Side-chain swaps in a nanobody against a universal stress protein

The starting design is a nanobody that sits against a helix and a nearby loop of a universal stress protein from an unclassified Gilvimarinus. All structures and binding effects here are computed, and none has been measured.

Target sequence: MAGHQKILVALSLGKDDHGALLLKKALELVPAQNIHIVHIEEHPVTGLGDMTGRNHAANEAHIRQQIFPDLSALASHNQIPLDNLHIAFGDPAIEIHATVQKLGCDLLIIGHHNESRFTSLFHTTARDIVNEAATDTLVIRLP

Starting design: QVQLQESGGGLVQPGGSLRLSCAASGTGGKLLYAGWYRQAPGKERELVASITGDGSTKYAESVEGRFTISRDNVKNTLYLQMNSLKPEDTAMYYCRDLVLDSWGQGTQVTVSS

Predicted complex (target, then binder):
């Protein structure tokens, strides 16, 4: 009942070391084998009216192949098992919540940075994640 | 869509050998980051062996030295060579493509005298 045993870190691979910072915080709390990573891909780029499987699965497979090497490198540098890596597609709040429940995580770690150009959209997503959370949530301020 | 098909399971005596195969078919299945998992009755599914894009391998402690994972990139096929089999190796064995998060249907390995 004390301390957390399985942590989900929700992160975006991007231009900065923000993912590495979140993982460093998670490693202060639990061993690497108890850390899971989910990357949420928000890009619904399929054509109108063609969502029922023609190009949807091929687009997801392509996107997974583009991002998995970078995600695996980040995980390996932090000694996180590749088995603990997850990629989901859709709304971040919905998909993170689903991943927390699927894995039985007891702590969710997410990042927040103060970006004035995108504050309303970014704040809505973080708010939705916290409101949907069925577990403890730690929000890490990012530079 | 990718489909993974395992084969090569069966009944074998202790000390015997089996070679499991997992063939990937369909769009995108390359098994560049892939693994073999097993699940014995009443137990959780566990990683047995994994291989990465650069060919690095990892093994569960219980099988190290006895099992060898390998990949044929031309055939898009993943292998598990299983030597010195023990009754505790009895399980359903599954292939997984970690990039696509796709699983095969499994092949049964039974080690019994």
């Amino acid at each position: 009942m004390a301390g957390h045993q399985k942590i989900l870190v929700a992160l975006s691979l991007g231009k900065d070391d923000h993912g590495a910072l979140l993982l460093k915080k998670a490693l202060e709390l639990v061993p690497a084998q108890n850390i899971h990573i989910v990357h949420i891909e928000e890009h619904p780029v399929t054509g109108l009216g063609d969502m029922t499987g023609r190009n949807h699965a091929a687009n997801e497979a392509h996107i997974r192949q583009q991002i998995f090497p970078d995600l695996s490198a980040l995980a390996s540098h932090n000694q996180i098992p590749l088995d603990n890596l997850h990629i989901a597609f859709g709304d971040p709040a919905i998909e993170i919540h689903a991943t927390v429940q699927k894995l039985g995580c007891d702590l969710l770690i997410i990042g927040h940075h103060n970006e004035s150009r995108f504050t309303s959209l970014f704040h809505t997503t973080a708010r939705d994640i916290v409101n949907e959370a069925a577990t403890d949530t730690l929000v890490i301020r990012l530079p | 869509q990718v489909q993974l098909q395992e084969s090569g399971g069966g009944l074998v005596q202790p000390g015997g050998s089996l070679r499991l195969s997992c063939a990937a078919s369909g769009t995108g299945g390359k098994l560049l980051y892939a693994g073999w998992y097993r699940q014995a009755p009443g137990k959780e599914r566990e990683l047995v062996a994994s291989i990465t894009g650069d060919g690095s391998t990892k093994y569960a402690e219980s099988v190290e030295g006895r099992f060898t994972i390998s990949r044929d990139n031309v055939k898009n096929t993943l292998y598990l060579q299983m030597n010195s089999l023990k009754p505790e190796d009895t399980a359903m064995y599954y292939c997984r493509d970690l990039v696509l998060d796709s699983w095969g249907q499994g092949t049964q390995v039974t080690v019994s005298s």

Numbering runs sequentially along each chain, without an antibody scheme. On the target's helix, the binder's CDR1 places G28 at Q65 and Y33 at F68, while CDR3 lays V99 across R64, Q65 and F68 and rests L100 on A61. At the target's loop, the binder's L98 meets L82, and its R96 and framework Y37 both engage D83. Each trial makes a swap in the working design, the best so far, and is judged against it.

Trial 1 is R96→Y, replacing the CDR3 arginine that forms a salt bridge with the target's D83. Predicted binding is greatly diminished, and the variant has no reliable placement on the target. Tyrosine can donate a hydrogen bond but lacks a positive charge, so the likely cost is the lost ion pair.

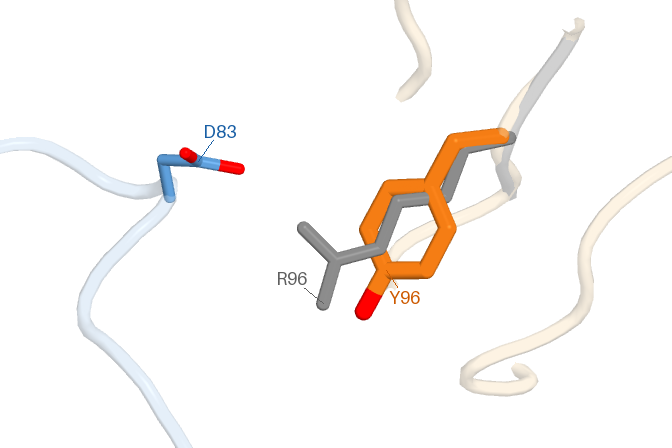
R96→Y laid onto the earlier pose beside D83, with the old side chain gray, the new one orange and the target's residue blue. In every panel, a dashed line is a polar contact in that particular model; the discussion ignores those that don't recur across predictions.

Trial 2 is G28→Q in CDR1, where glycine makes a backbone hydrogen bond to the target's Q65. In silico, the swap should leave affinity about the same. Glutamine keeps that bond and also leans on the target's A61. There seems to be room for a side chain here, though filling it is not enough to help. The glycine stays.

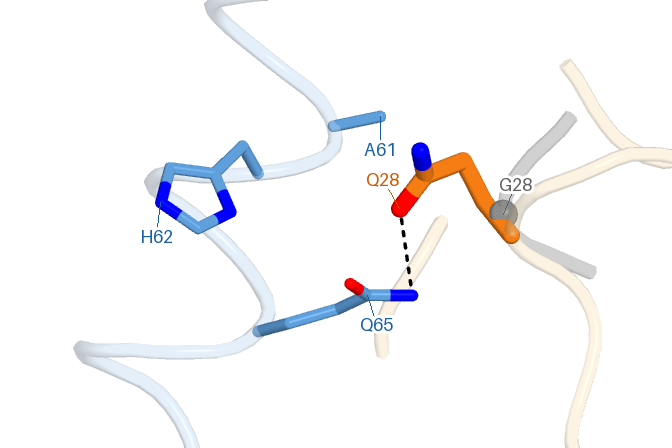
G28→Q with the target's A61, H62 and Q65.

Trial 3 is Y33→L, changing the CDR1 ring that lies against the target's F68. With leucine here, engagement will likely be severely impaired. No convincing pose emerges. Leucine is hydrophobic, but it probably cannot reproduce the broad, flat face that one aromatic ring offers another.

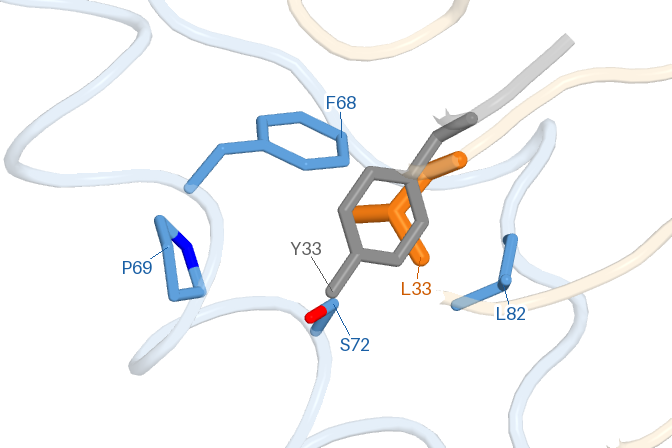
Y33→L with the target's F68, P69, S72 and L82.

Trial 4 tries Y33→I at the same contact with F68. Modelled binding falls steeply, and the complex is again uncertain. Isoleucine branches closer to the backbone than leucine, yet fares similarly, which suggests that both lack the shape or reach of tyrosine.

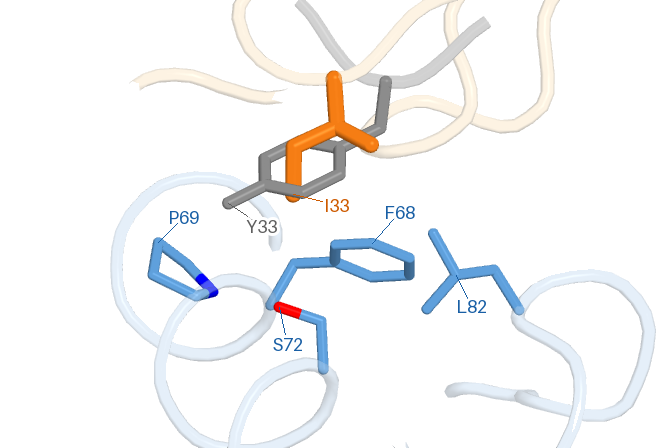
Y33→I with the target's F68, P69, S72 and L82.

Trial 5 is V99→Y in CDR3, where valine nestles against the target's R64, Q65 and F68. The computation says this should sharply lower affinity, and it finds no dependable pose. A large ring probably does not fit a space that a compact valine already fills.

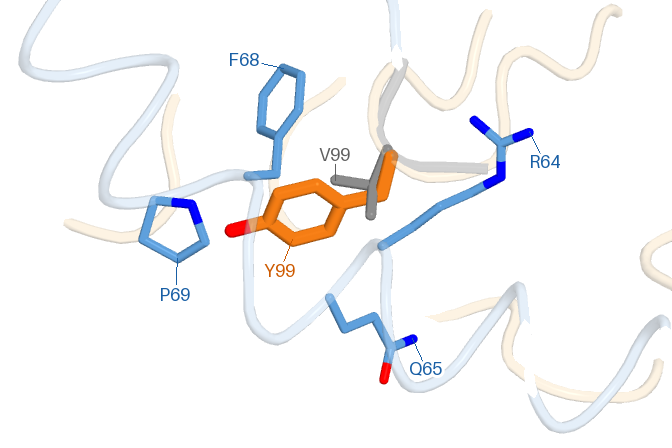
V99→Y with the target's R64, Q65, F68 and P69.

Trial 6 is Y33→H, another replacement for the tyrosine on the target's F68. If the binder takes on histidine, its engagement will likely be impaired. The pose is uncertain, but the loss is milder than with leucine or isoleucine. A flat ring may preserve part of what tyrosine offers, even when smaller and more polar.

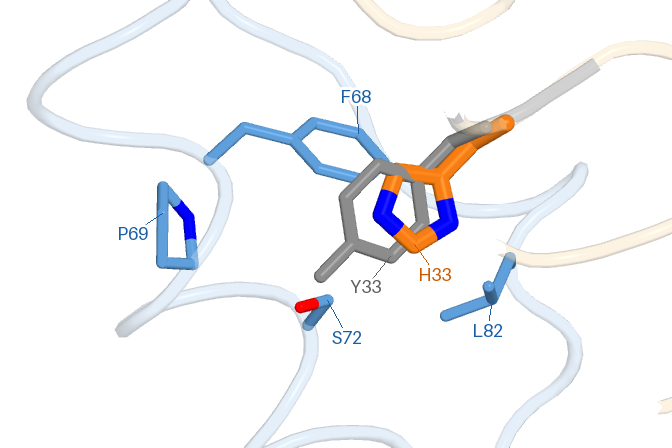
Y33→H with the target's F68, P69, S72 and L82.

Trial 7 is T52→D in CDR2, where threonine only grazes the target's L82. Predicted binding is greatly enhanced. Aspartate also just brushes L82, so its contacts do not explain the gain. An effect on the shape of CDR2 or on overall electrostatics is possible, but speculative. D52 joins the working design, in which Y33 now rests on the target's P69 and S72 as well as F68.

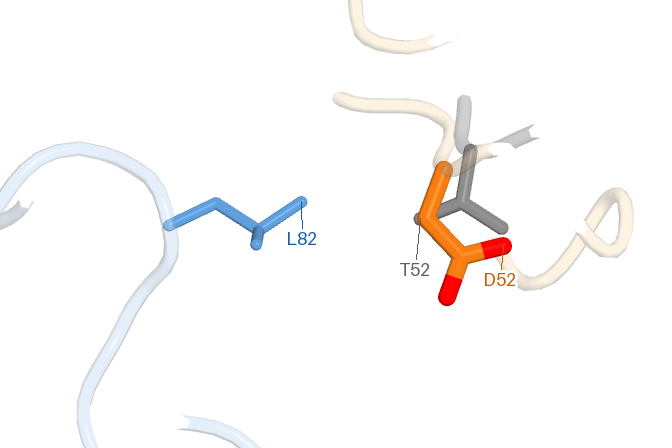
T52→D with the target's L82.

Trial 8 is Y33→F, removing the hydroxyl from the ring that covers the target's F68, P69 and S72. In silico, this should lower affinity. Phenylalanine keeps those neighbours and adds L82, so the ring appears sufficient to hold the pose. The hydroxyl evidently contributes too, although no specific hydrogen bond accounts for it.

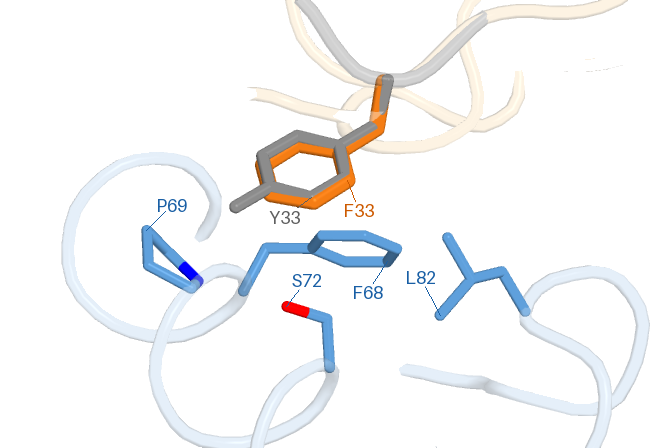
Y33→F with the target's F68, P69, S72 and L82.

Trial 9 is G28→N, at the glycine whose backbone bonds to the target's Q65. Engagement will likely be preserved. Asparagine retains the bond and settles against Q65 itself. As with glutamine, a neutral amide seems to be tolerated without adding much, and the working design is unchanged.

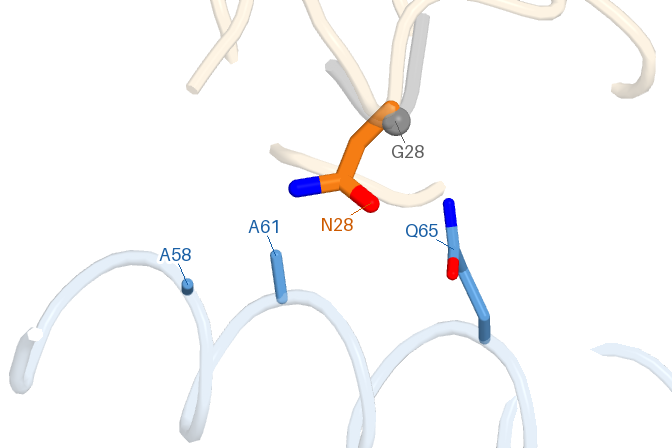
G28→N with the target's A58, A61 and Q65.

Trial 10 repeats Y33→L, now with D52 present and the tyrosine touching the target's F68, P69 and S72. Computed binding is greatly diminished, with no credible pose. Whatever D52 contributes, it apparently cannot make up for the missing ring.

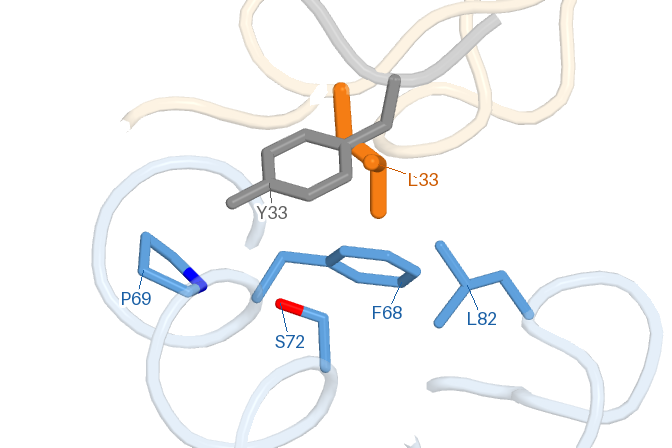
Y33→L with the target's F68, P69, S72 and L82.

Trial 11 is L100→Y in CDR3, where leucine rests on the target's A61. By the prediction, affinity should drop. Tyrosine reaches A61, R64 and Q65 and hydrogen bonds to Q65, and the binder's D101 gains a salt bridge with the target's K102. However, V99 loses its contact with Q65. The larger ring may be displacing a well-seated neighbour, so a richer set of contacts need not mean a better design.

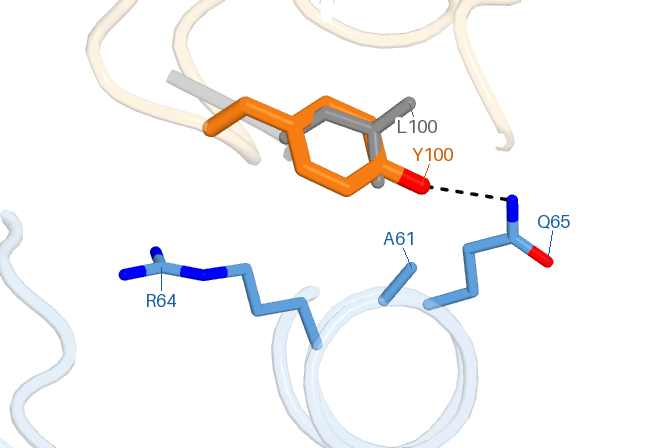
L100→Y with the target's A61, R64 and Q65.

Trial 12 is R96→L, at the arginine paired with the target's D83. If the binder takes on leucine, its engagement will likely be badly impaired. The variant cannot be placed with any certainty. An aromatic and an aliphatic replacement have now both fared poorly, pointing to the charge and reach of arginine as what D83 needs.

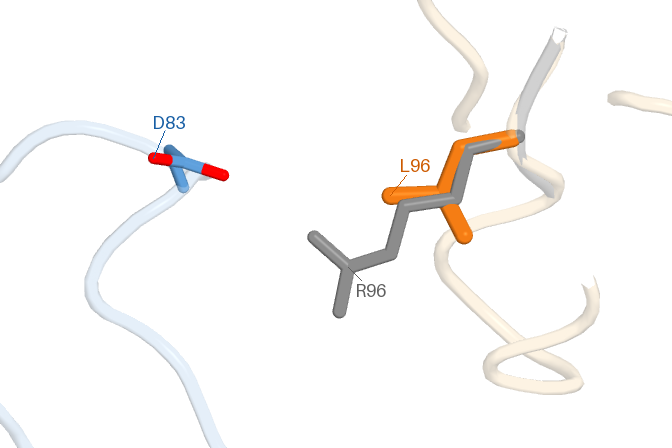
R96→L laid onto the earlier pose beside the target's D83.

Trial 13 is G28→D, again at the backbone contact with the target's Q65. Predicted binding is enhanced. Aspartate touches A61, and the hydrogen bond to Q65 is absent from this model. Glutamine also touched A61 without benefit, and the similarly sized asparagine changed little, so the negative charge is the likeliest cause, though no salt bridge appears. D28 is carried forward alongside D52.

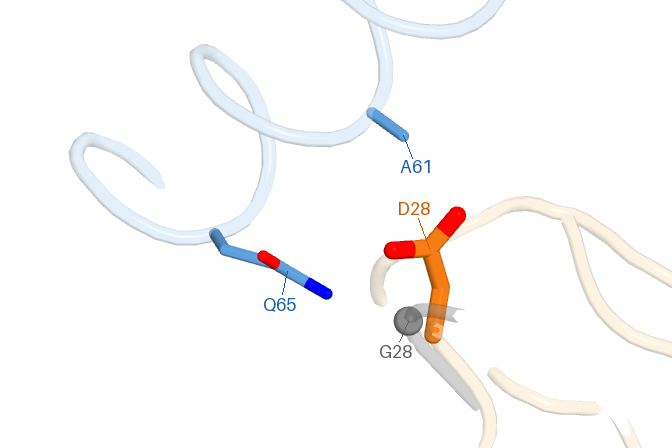
G28→D with the target's A61 and Q65.

Trial 14 is Y33→D, exchanging the ring on the target's F68, P69 and S72 for a short acid. In silico, this should greatly lower affinity, and no trustworthy pose results. Unlike positions 28 and 52, this one lies squarely on a largely nonpolar patch, where a carboxylate would probably shed water and gain little in return.

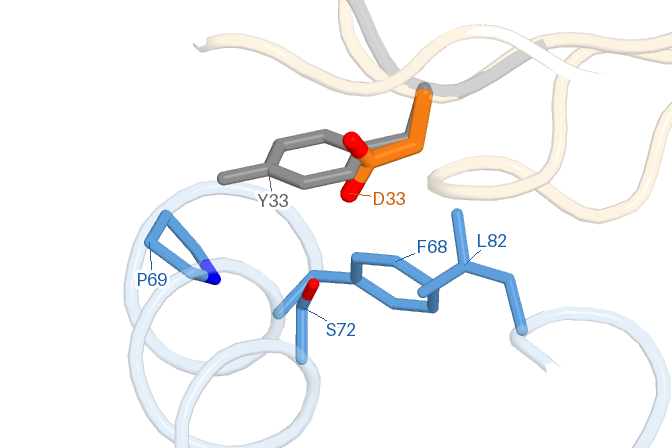
Y33→D laid onto the earlier pose with the target's F68, P69, S72 and L82.

Trial 15 is V99→I. The valine sits against the target's R64, Q65 and F68, and by now also makes a backbone hydrogen bond to R64. With isoleucine, engagement will likely be impaired. All those contacts persist, so they do not explain the decline. Together with the larger loss for tyrosine, it suggests a snug space where even one extra carbon costs something.

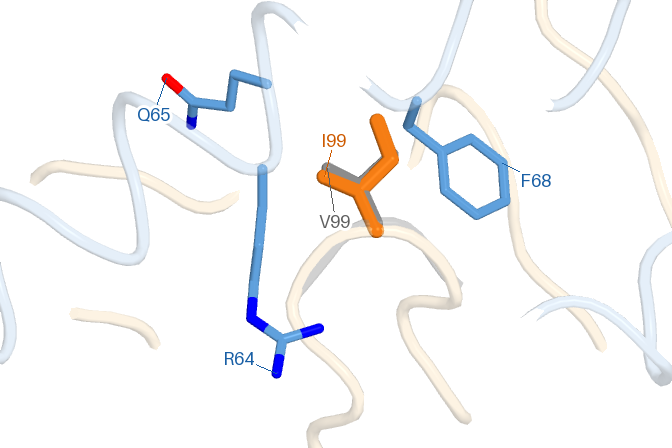
V99→I with the target's R64, Q65 and F68.

Trial 16 is Y33→E, putting a longer acid where tyrosine meets the target's F68, P69 and S72. Modelled binding is greatly diminished, and the pose is unresolved. Extra reach does not rescue the carboxylate, presumably because it still offers no aromatic surface to F68.

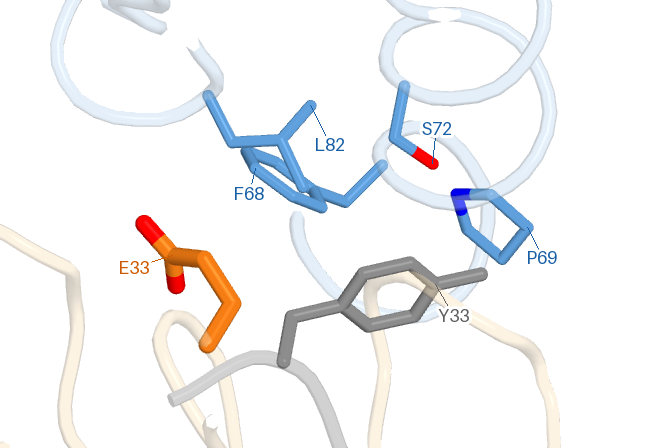
Y33→E with the target's F68, P69, S72 and L82.

Trial 17 is L98→F in CDR3, where leucine lies against the target's L82. In silico, the swap should raise affinity. Phenylalanine keeps L82 and extends to F68, spanning the target's loop and helix. The ring probably fills nonpolar space that leucine left open, and F98 enters the working design.

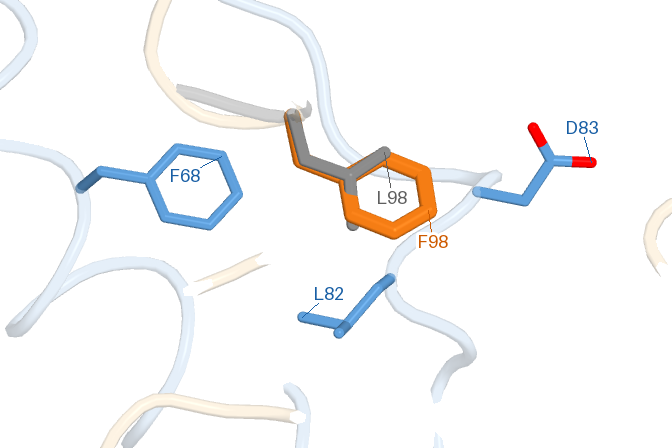
L98→F with the target's F68, L82 and D83.

The best design overall carries G28→D + T52→D + L98→F and is predicted to bind far better than the start. Its interface is modelled with confidence, and the backbone hydrogen bond from position 28 to the target's Q65 is present again.

Final design: QVQLQESGGGLVQPGGSLRLSCAASGTDGKLLYAGWYRQAPGKERELVASIDGDGSTKYAESVEGRFTISRDNVKNTLYLQMNSLKPEDTAMYYCRDFVLDSWGQGTQVTVSS

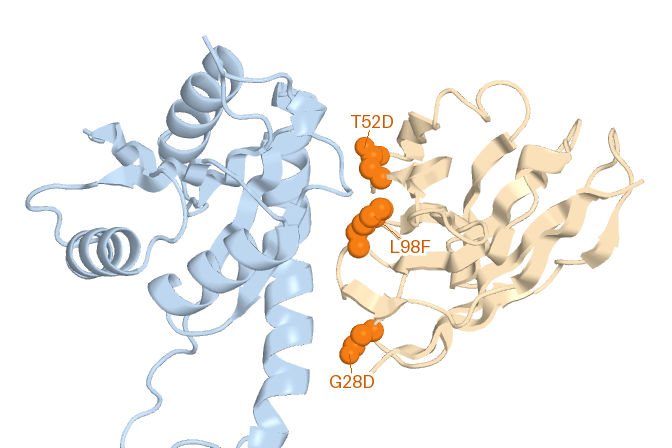
The whole final complex, with the target pale blue, the binder pale orange and the side chains that differ from the start as orange spheres.

For this target, the predictions favor a binder that surrounds F68 with well-fitted side chains and answers D83 with a positive charge. Around F68, that means tyrosine at binder position 33, phenylalanine at 98 to reach L82 as well, and a compact valine at 99. At D83, it means arginine at 96, accompanied by a hydrogen bond from Y37, which was never varied. Leucine at 100 suits the target's A61 better than tyrosine does. Aspartate is favored at 28 and especially at 52, for reasons the contacts leave open.

The predictions argue against uncharged replacements at 96, added bulk at 99 or 100, and every alternative tried at 33, above all aliphatic or acidic ones. Aromatic rings and negative charges each appear to help only in particular places, so a side chain has to be chosen for the patch it faces.